# Mutating a minibinder against a RelE family toxin

The target is a RelE family protein, the toxin component of a toxin-antitoxin system.

Target sequence: MDTPYVIEIEPEVRLWLMNLPYNDFLVVEHVAELLRARPTTLGEPYSRHLGDGVRELRFSLGRRGGATRIPYWLAPGRRIVLLTVFRKTRRRETAEVARAKRAKVLCQTEHPPAHDVYTRTADEEKEKR

Starting minibinder, 78 residues: DNLFAAFFRGRKIVEGNYSPEELEKELEKAIKEFGKSKEEREVLIHAMKKGLKKPKIKNSPEKSKVVKESIEYLKSLQ

Computed backbone of the complex, before any changes:
Amino acid sequence: MDTPYVIEIEPEVRLWLMNLPYNDFLVVEHVAELLRARPTTLGEPYSRHLGDGVRELRFSLGRRGGATRIPYWLAPGRRIVLLTVFRKTRRRETAEVARAKRAKVLCQTEHPPAHDVYTRTADEEKEKR
Amino acid sequence: DNLFAAFFRGRKIVEGNYSPEELEKELEKAIKEFGKSKEEREVLIHAMKKGLKKPKIKNSPEKSKVVKESIEYLKSLQ
């Protein structure tokens, strides 16, 4: 059995998860488990590529089945980093893809491969995003 | 550290249909599995606080006591 990937959650996604209604939470759990089990091969309808190494998880949430997206990337060390979260609308999608790509770049810059992150809790400056 | 898993475990326990004794055992297991890091403890506490607002727990003095004691234990480790 291969070493499993671990899902890491940027603060924006963490806050969003904390506030999900339970039925939506179950949908997210299901898709997230598919991603964890098949991190490199998960595809349509659950995931798609956005370019520049960024992918997105895709959900239909709420009673209206609203399209929700969580951009992510597969970081070194078998980590799946959930970067941002947004509700898809025609106007927001381009801006949200760009925002997710910037979030990935910042993540790489703050956490170069093979770096130790436990010292971050003593440094408020790393929370500036 | 498995922050994502802690989210789902905490929420599922407080949303479940448990007796007070079963609830206590499930919370104890979750705390043992996920109570090691500050971030995981925060997530479990958040889920438990949401659980205190659910009718199944809110309307049961025994379940409310179990959940409140679990929260206080986790806070003591912070």
């Amino acid at each position: 059995m291969d070493t499993p990937y671990v899902i890491e959650i940027e603060p924006e996604v963490r806050l969003w998860l904390m506030n999900l209604p339970y039925n939506d939470f179950l949908v997210v759990e299901h898709v997230a488990e598919l991603l964890r089990a098949r991190p490199t091969t998960l595809g349509e309808p659950y995931s798609r590529h956005l370019g520049d190494g960024v992918r997105e998880l895709r959900f239909s949430l709420g009673r209206r089945g609203g399209a929700t997206r969580i951009p992510y990337w597969l970081a070194p060390g078998r980590r799946i980093v959930l970067l941002t979260v947004f509700r898809k609308t025609r106007r927001r999608e381009t801006a949200e893809v760009a925002r997710a790509k910037r979030a990935k770049v910042l993540c790489q810059t703050e956490h170069p491969p093979a770096h130790d992150v436990y010292t971050r809790t003593a440094d408020e400056e790393k929370e500036k995003r | 550290d498995n922050l994502f898993a802690a989210f789902f475990r905490g929420r599922k326990i407080v949303e479940g249909n448990y007796s007070p004794e079963e609830l206590e055992k499930e919370l104890e297991k979750a705390i043992k599995e996920f109570g090691k890091s500050k971030e995981e403890r925060e997530v479990l506490i958040h889920a438990m606080k949401k659980g205190l607002k659910k009718p199944k727990i809110k309307n049961s003095p025994e379940k409310s006591k179990v959940v409140k004691e679990s929260i206080e234990y986790l806070k003591s480790l912070q």

The site combines hydrophobic target residues from a strand (I7, I9) and from helices (L17, M18, F25, A32), with Y22 and the charged R14, E29 and E33 alongside. The binder's first helix lays F4, F7 and F8 on this surface, followed by R11, K12 and E15. From its third helix, E42 pairs with target R14 and H46 meets target M18.

All structures and outcomes here are computed predictions, and no binding has been measured. Each design is made from, and compared with, the best one so far, called the template.

## Design 1: F7->L

With F7->L, predicted binding is much stronger. In the binder's first helix, F7 rests on target I9, R14, L17 and M18. Leucine keeps L17 and M18 and trades the others for target F25. Binder F8 also reaches target L17, although H46 loses its hydrogen bond to the target backbone. A smaller, branched side chain may fit between the helices more comfortably than a flat ring. This design becomes the template.

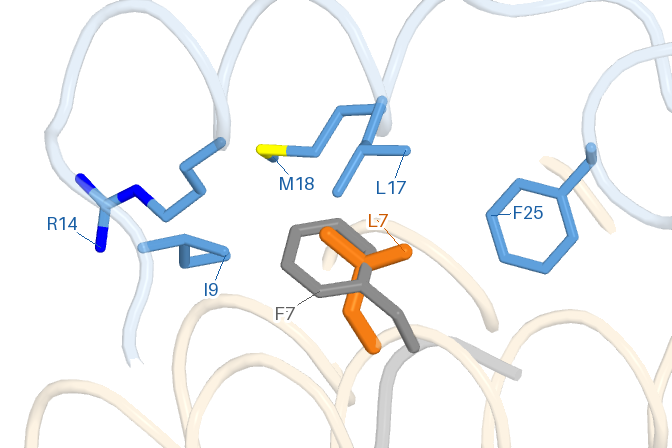
F7->L, with the old side chain in gray, the new one in orange, and target I9, R14, L17, M18 and F25 in blue. Here and below, any dashes link polar atoms that lie close in one sampled model; the description keeps to bonds found in a majority of the models.

## Design 2: F4->W + K50->E

F4->W + K50->E strengthens predicted binding. Tryptophan covers the same target residues as phenylalanine (I7, I9, L17, A32 and L82), perhaps filling the patch more completely. In the third helix, K50 grazes target M18 and N19, whereas E50 makes no lasting contact. Binder H46 regains its hydrogen bond, while F8 and K12 lose some packing. Neither mutation can be credited alone, and both are kept.

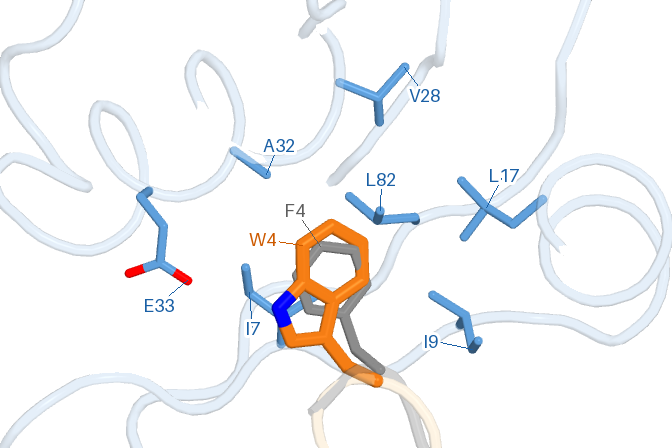
F4->W among target I7, I9, L17, A32 and L82.

## Design 3: W4->F + K12->N

Predicted binding is weaker after W4->F + K12->N. The smaller ring at position 4 loses target L82, and position 12 exchanges a salt bridge with target E29 for hydrogen bonds to target Y22 and E29. Either reduced burial or the missing charge pair could be responsible. The template stays.

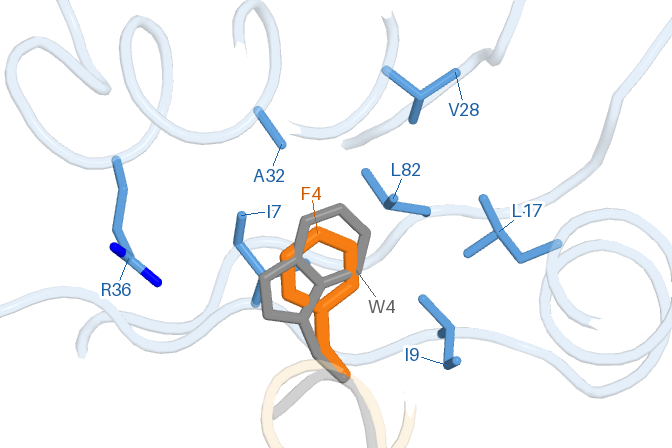
W4->F near target I7, I9, L17, A32 and L82.

## Design 4: N2->D + A47->F + K54->R

Together, N2->D + A47->F + K54->R give stronger predicted binding. A47, in the third helix, has no stable contact, but phenylalanine reaches target M18 and F25. The two loop positions change little: residue 2 only skims the target strand, and residue 54 stays clear. The added hydrophobic packing is the likeliest explanation, though it is not isolated here. All three mutations enter the template.

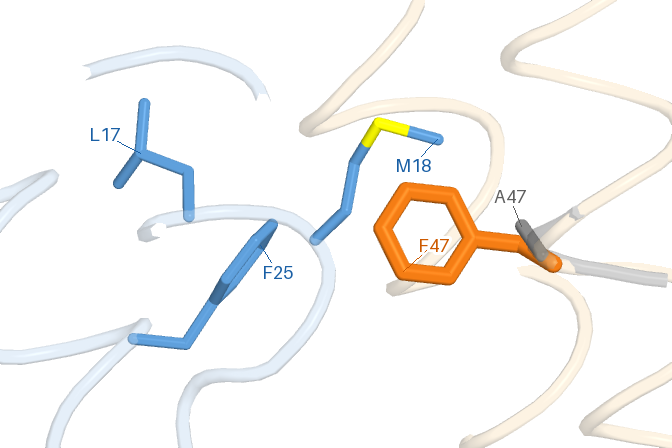
A47->F beside target L17, M18 and F25.

## Design 5: F8->D + R11->V + E15->W

F8->D + R11->V + E15->W makes predicted binding much weaker. In the template, F8 lies against target F25 and E29, R11 bonds to the backbone of target L20, and both R11 and E15 touch target Y22. The mutant cannot be placed reliably, so its contacts are unknown. Aspartate may be repelled by target E29, and valine's side chain cannot donate a hydrogen bond. None of these mutations is kept.

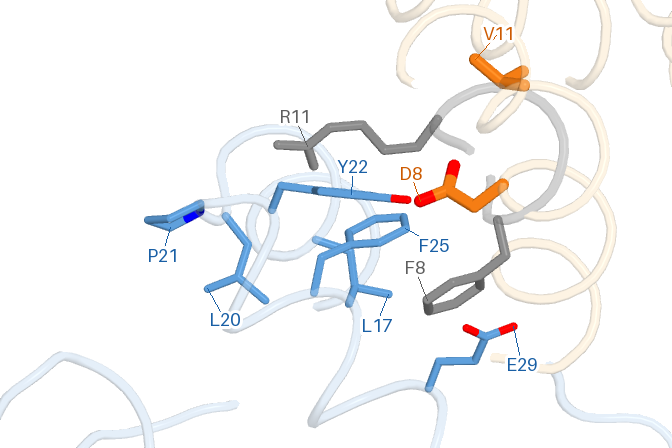
R11->V + F8->D, laid onto the template's pose, with target L20, Y22, F25 and E29.

## Design 6: R11->I

R11->I alone leaves predicted binding far weaker. Isoleucine still touches target Y22 and F25, but the hydrogen bond to the backbone of target L20 is gone. Elsewhere, binder W4 loses target I9 and L82, and binder F47 loses target F25. Arginine seems to do two jobs, packing with its long stem and anchoring the helix with its polar tip, so R11 stays.

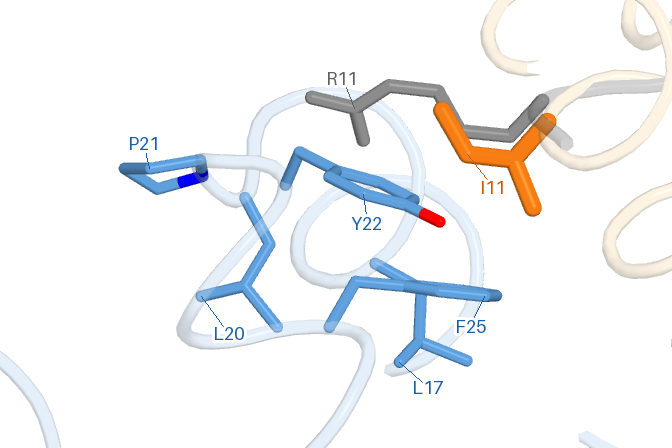
R11->I next to target L17, L20, Y22 and F25.

## Design 7: F8->K + G10->A

Predicted binding grows stronger with F8->K + G10->A. Lysine preserves the ring's contacts with target F25 and E29 and adds a salt bridge to target E33, plausibly suiting this acidic edge. Position 10 has no steady contact either way, but alanine may stabilize the first helix better than glycine.

Binder R11 gains a hydrogen bond to the backbone of target L17, and V43 meets target M18. In exchange, binder L3 and W4 shed some packing, and K12 loses its salt bridge. The two mutations are carried forward as a pair.

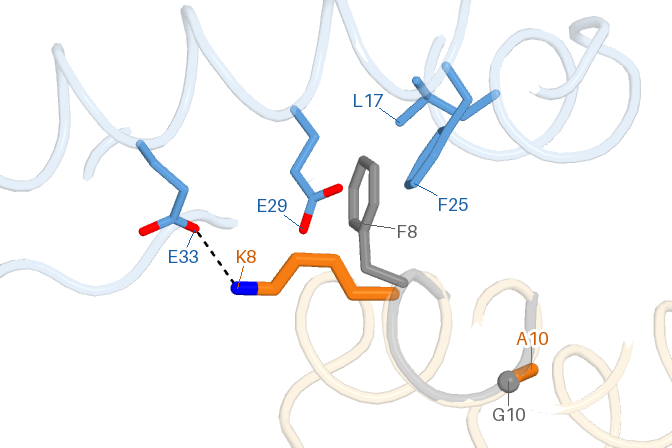
F8->K + G10->A with target L17, F25, E29 and E33.

## Design 8: L3->I + E39->R + H46->E

L3->I + E39->R + H46->E sharply weakens predicted binding. H46 both leans on target M18 and bonds to its backbone. Glutamate keeps the packing but replaces the bond with a salt bridge to target R14. Position 39, previously marginal, pairs with target E8, while position 3 remains peripheral. The binder shifts, gaining contacts through E50 and R54 but pulling W4 off target L17 and V43 off target M18. The new salt bridges apparently fail to compensate, and the template stands.

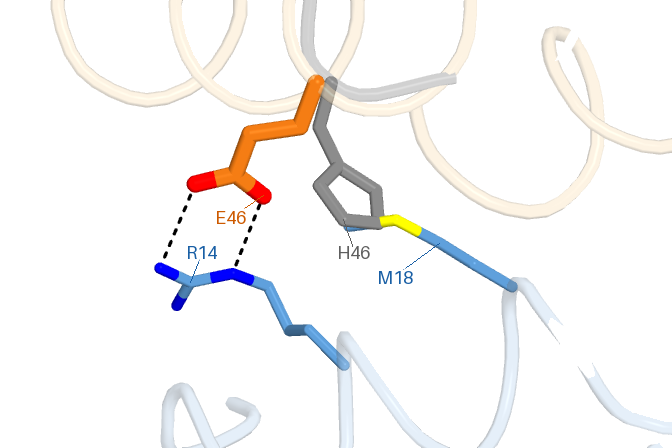
H46->E by target R14 and M18, with the old binder laid onto the new pose.

## Design 9: H46->E + K53->H

For H46->E + K53->H, predicted binding is much weaker. Neither residue at third-helix position 53 engages the target. E46 again pairs with target R14 and lets go of M18, while binder W4 and V43 lose the same contacts as in design 8. Suspicion falls on the shared mutation, and the pair is dropped.

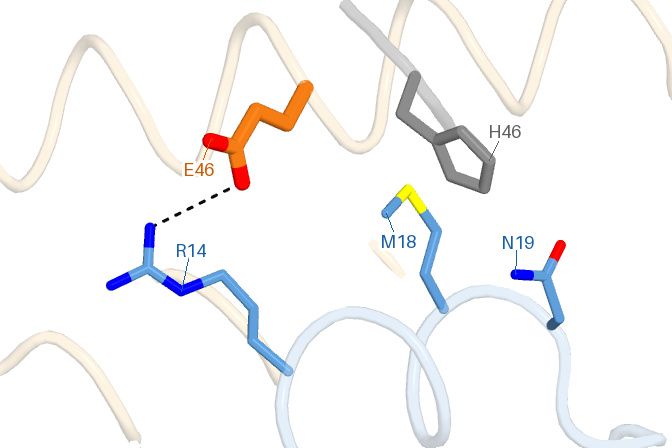
H46->E facing target R14, M18 and N19.

## Design 10: W4->F + F47->A

The double reversion W4->F + F47->A greatly weakens predicted binding. In this template, W4 also touches target E29 and donates a hydrogen bond to target E33, and phenylalanine does neither. Alanine at 47 falls short of target M18, which binder V43 loses too. The larger side chains appear valuable, although their shares cannot be separated, and both remain.

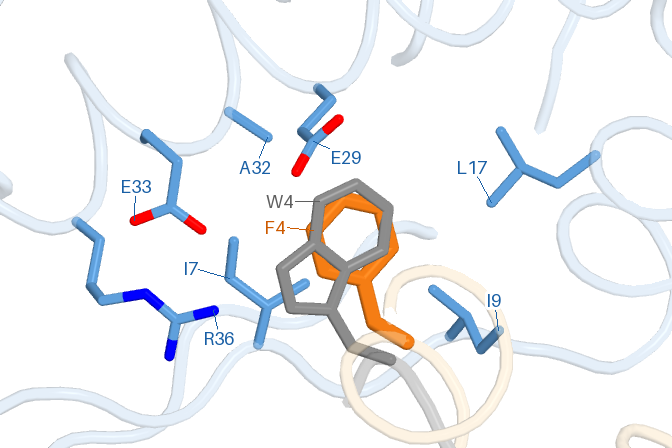
W4->F amid target I7, I9, L17, E29, A32 and E33.

## Design 11: K29->E + H46->E + K49->R

Much weaker predicted binding follows K29->E + H46->E + K49->R. Binder positions 29, in the second helix, and 49, in the third, stay off the target before and after. E46 swaps the backbone bond at target M18 for a salt bridge to target R14, and the binder shifts, with gains and losses much like those of design 8. The template is unchanged.

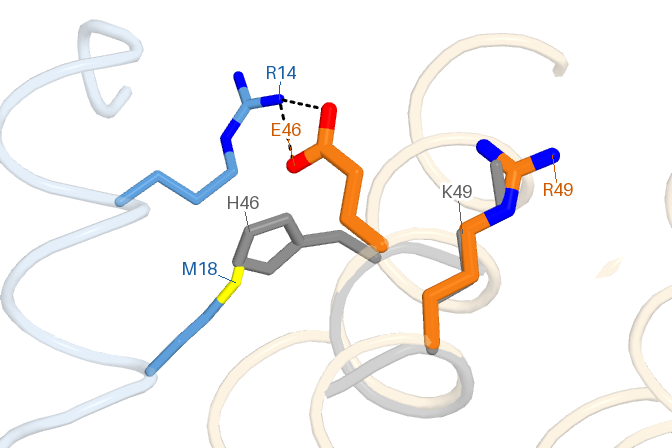
H46->E + K49->R with target R14 and M18, the old binder overlaid on the new pose.

## Design 12: K12->E + E39->D + H46->E

K12->E + E39->D + H46->E is predicted to bind far more weakly. Position 12 still just brushes target Y22, and the shorter D39 loses faint contacts with target R14 and R129. E46 only grazes target R14 and M18, with neither a backbone bond nor a salt bridge. Binder W4 and V43 lose packing again, and the design is set aside.

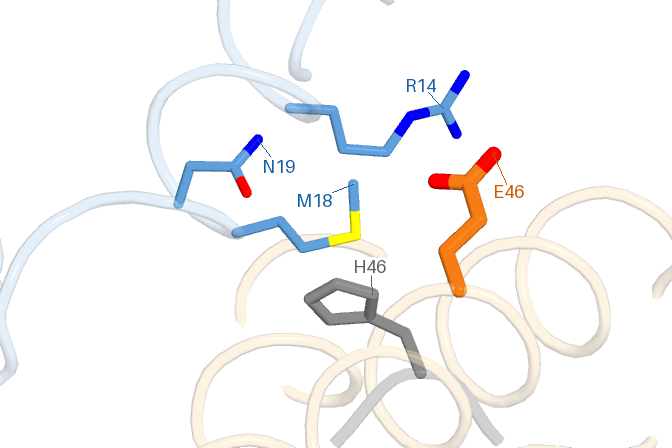
H46->E alongside target R14, M18 and N19.

## Design 13: W4->V + K8->W + K12->L

With W4->V + K8->W + K12->L, predicted binding falls steeply. No trustworthy pose emerges, so only the old contacts offer clues. Valine is probably too small for the patch under W4, tryptophan cannot reproduce K8's salt bridge to target E33, and K12 has little contact to lose. Nothing is carried forward.

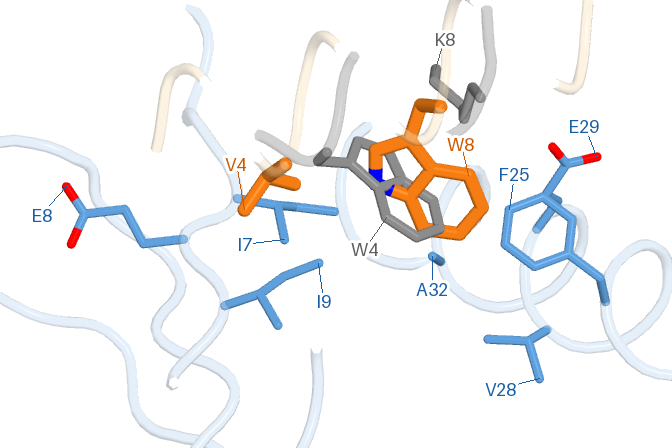
W4->V + K8->W with target I7, I9, F25, E29 and A32.

## Design 14: L3->I

L3->I leaves predicted binding about the same. Near the start of the first helix, leucine skims target I9 and R14, while isoleucine settles against R14. This edge position seems to accept either isomer, and the template keeps L3.

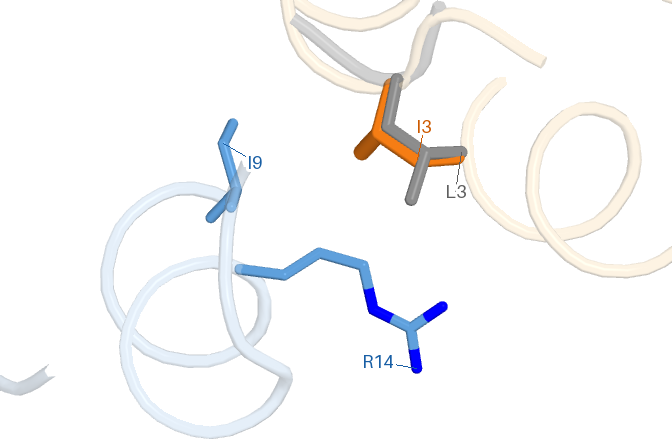
L3->I beside target I9 and R14.

## Design 15: L7->G + K8->Q + F47->H

Predicted binding is far weaker for L7->G + K8->Q + F47->H, and the binder's placement is uncertain. Glycine removes the side chain that covers target L17 and F25 and may loosen the helix. Glutamine lacks the charge that pairs with target E33, and histidine is a more polar partner for target M18. Any of these could contribute, and all are discarded.

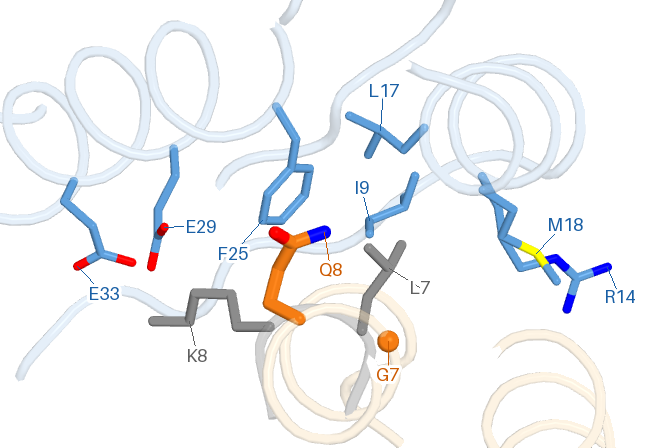
K8->Q + L7->G, laid onto the template's pose, with target L17, F25, E29 and E33.

## Design 16: H46->E

On its own, H46->E makes predicted binding much weaker. Glutamate still touches target M18 and pairs with target R14, but the backbone hydrogen bond disappears. Binder W4 leaves target L17, and V43 moves from target M18 to R14. Histidine can donate a hydrogen bond to a backbone carbonyl, whereas charged glutamate cannot, which may unseat the third helix. This mutation could therefore account for the earlier losses in designs that contain it. H46 stays.

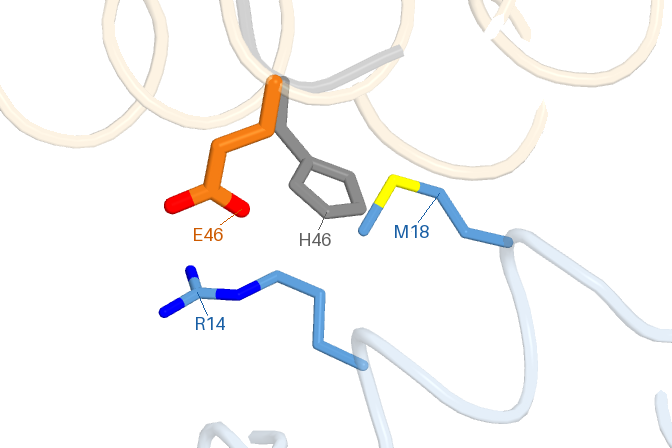
H46->E near target R14 and M18, with the old binder superposed on the new pose.

## Design 17: R11->K + K12->R + E42->M

R11->K + K12->R + E42->M yields much weaker predicted binding. Lysine at 11 retains target Y22, F25 and the backbone bond to L20, but loses the bond to target L17. Positions 12 and 42 remain marginal, binder E39 gains a salt bridge to target R14, and V43 loses target M18. Arginine's forked tip may span the backbone in a way that lysine cannot, though the other mutations could also matter. The template holds.

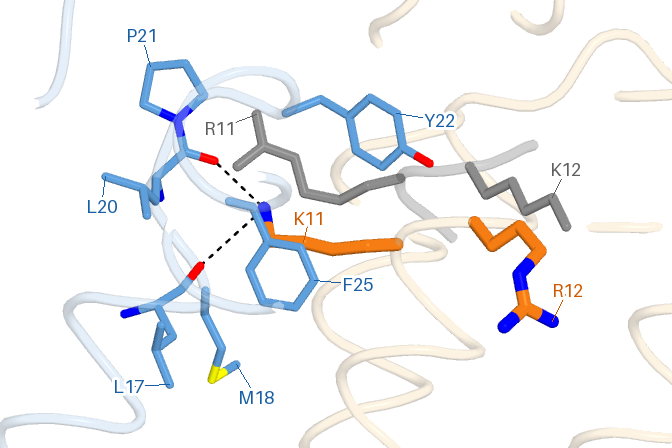
R11->K + K12->R with target L17, L20, Y22 and F25.

## Design 18: L3->I + H46->E

After L3->I + H46->E, predicted binding is far weaker. Position 3 goes from faint contact to nothing steady, and E46 again trades the backbone bond at target M18 for a salt bridge to target R14. Since L3->I alone is neutral and H46->E alone is costly, the glutamate is the probable cause. Neither is kept.

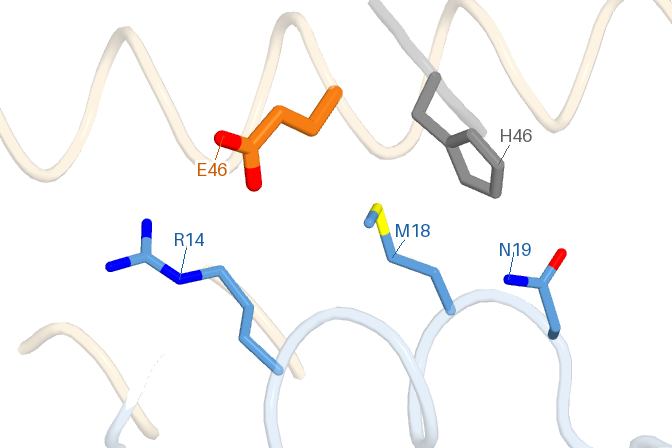
H46->E with target R14, M18 and N19.

## Design 19: E15->S + H46->K + F47->Y

E15->S + H46->K + F47->Y weakens predicted binding greatly. In the template, E15 rests on target Y22, while H46 and F47 both contact target M18. Serine may be too short, and lysine and tyrosine may disturb the packing around the methionine, but without a reliable pose the contacts cannot settle the cause. The template is retained.

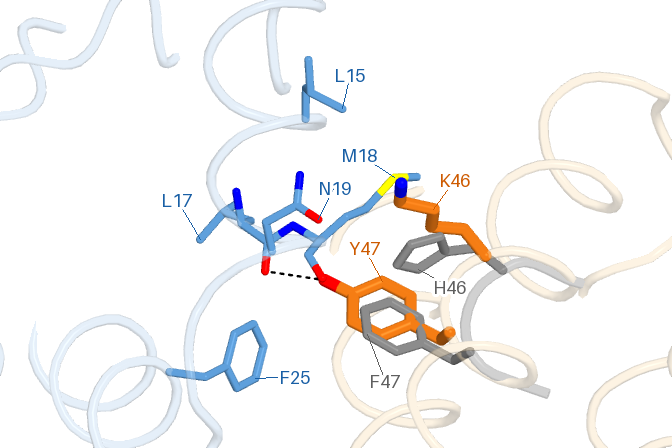
F47->Y + H46->K near target L17, M18, N19 and F25.

## The final design

Design 7 is the best overall, with much stronger predicted binding than the start and a confidently modelled interface. It carries N2->D + F4->W + F7->L + F8->K + G10->A + A47->F + K50->E + K54->R.

Final sequence: DDLWAALKRARKIVEGNYSPEELEKELEKAIKEFGKSKEEREVLIHFMKEGLKRPKIKNSPEKSKVVKESIEYLKSLQ

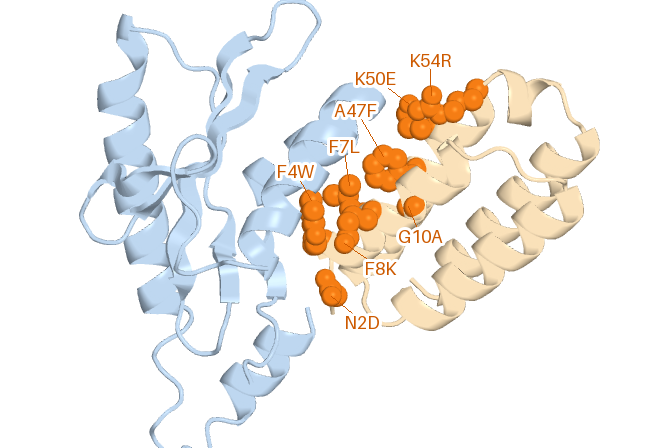
The final complex, with the target in pale blue, the binder in pale orange and side chains that differ from the start as orange spheres.

## What this target wants from a binder

On the binder's first helix, the predictions favor a large aromatic at position 4, where tryptophan covers target I7, I9, L17 and A32 and bonds to E33. They prefer leucine to phenylalanine at 7, against target L17 and F25. Lysine at 8 complements the acidic edge, and arginine at 11 grips the target backbone at L17 and L20, while binder E15 rests on target Y22.

On the third helix, they favor surrounding target M18 with V43, a hydrogen-bonding histidine at 46 and a hydrophobic ring at 47. Single mutations support the choices at 7, 11 and 46, whereas those at 4, 8 and 47 rest on combinations.

The predictions disfavor glutamate at 46, even when it makes a salt bridge, as well as replacing R11 or shrinking positions 4 and 47 together. Keeping the hydrogen bonds to the target's backbone, and the packing around them, appears to matter more than adding charge pairs with target R14.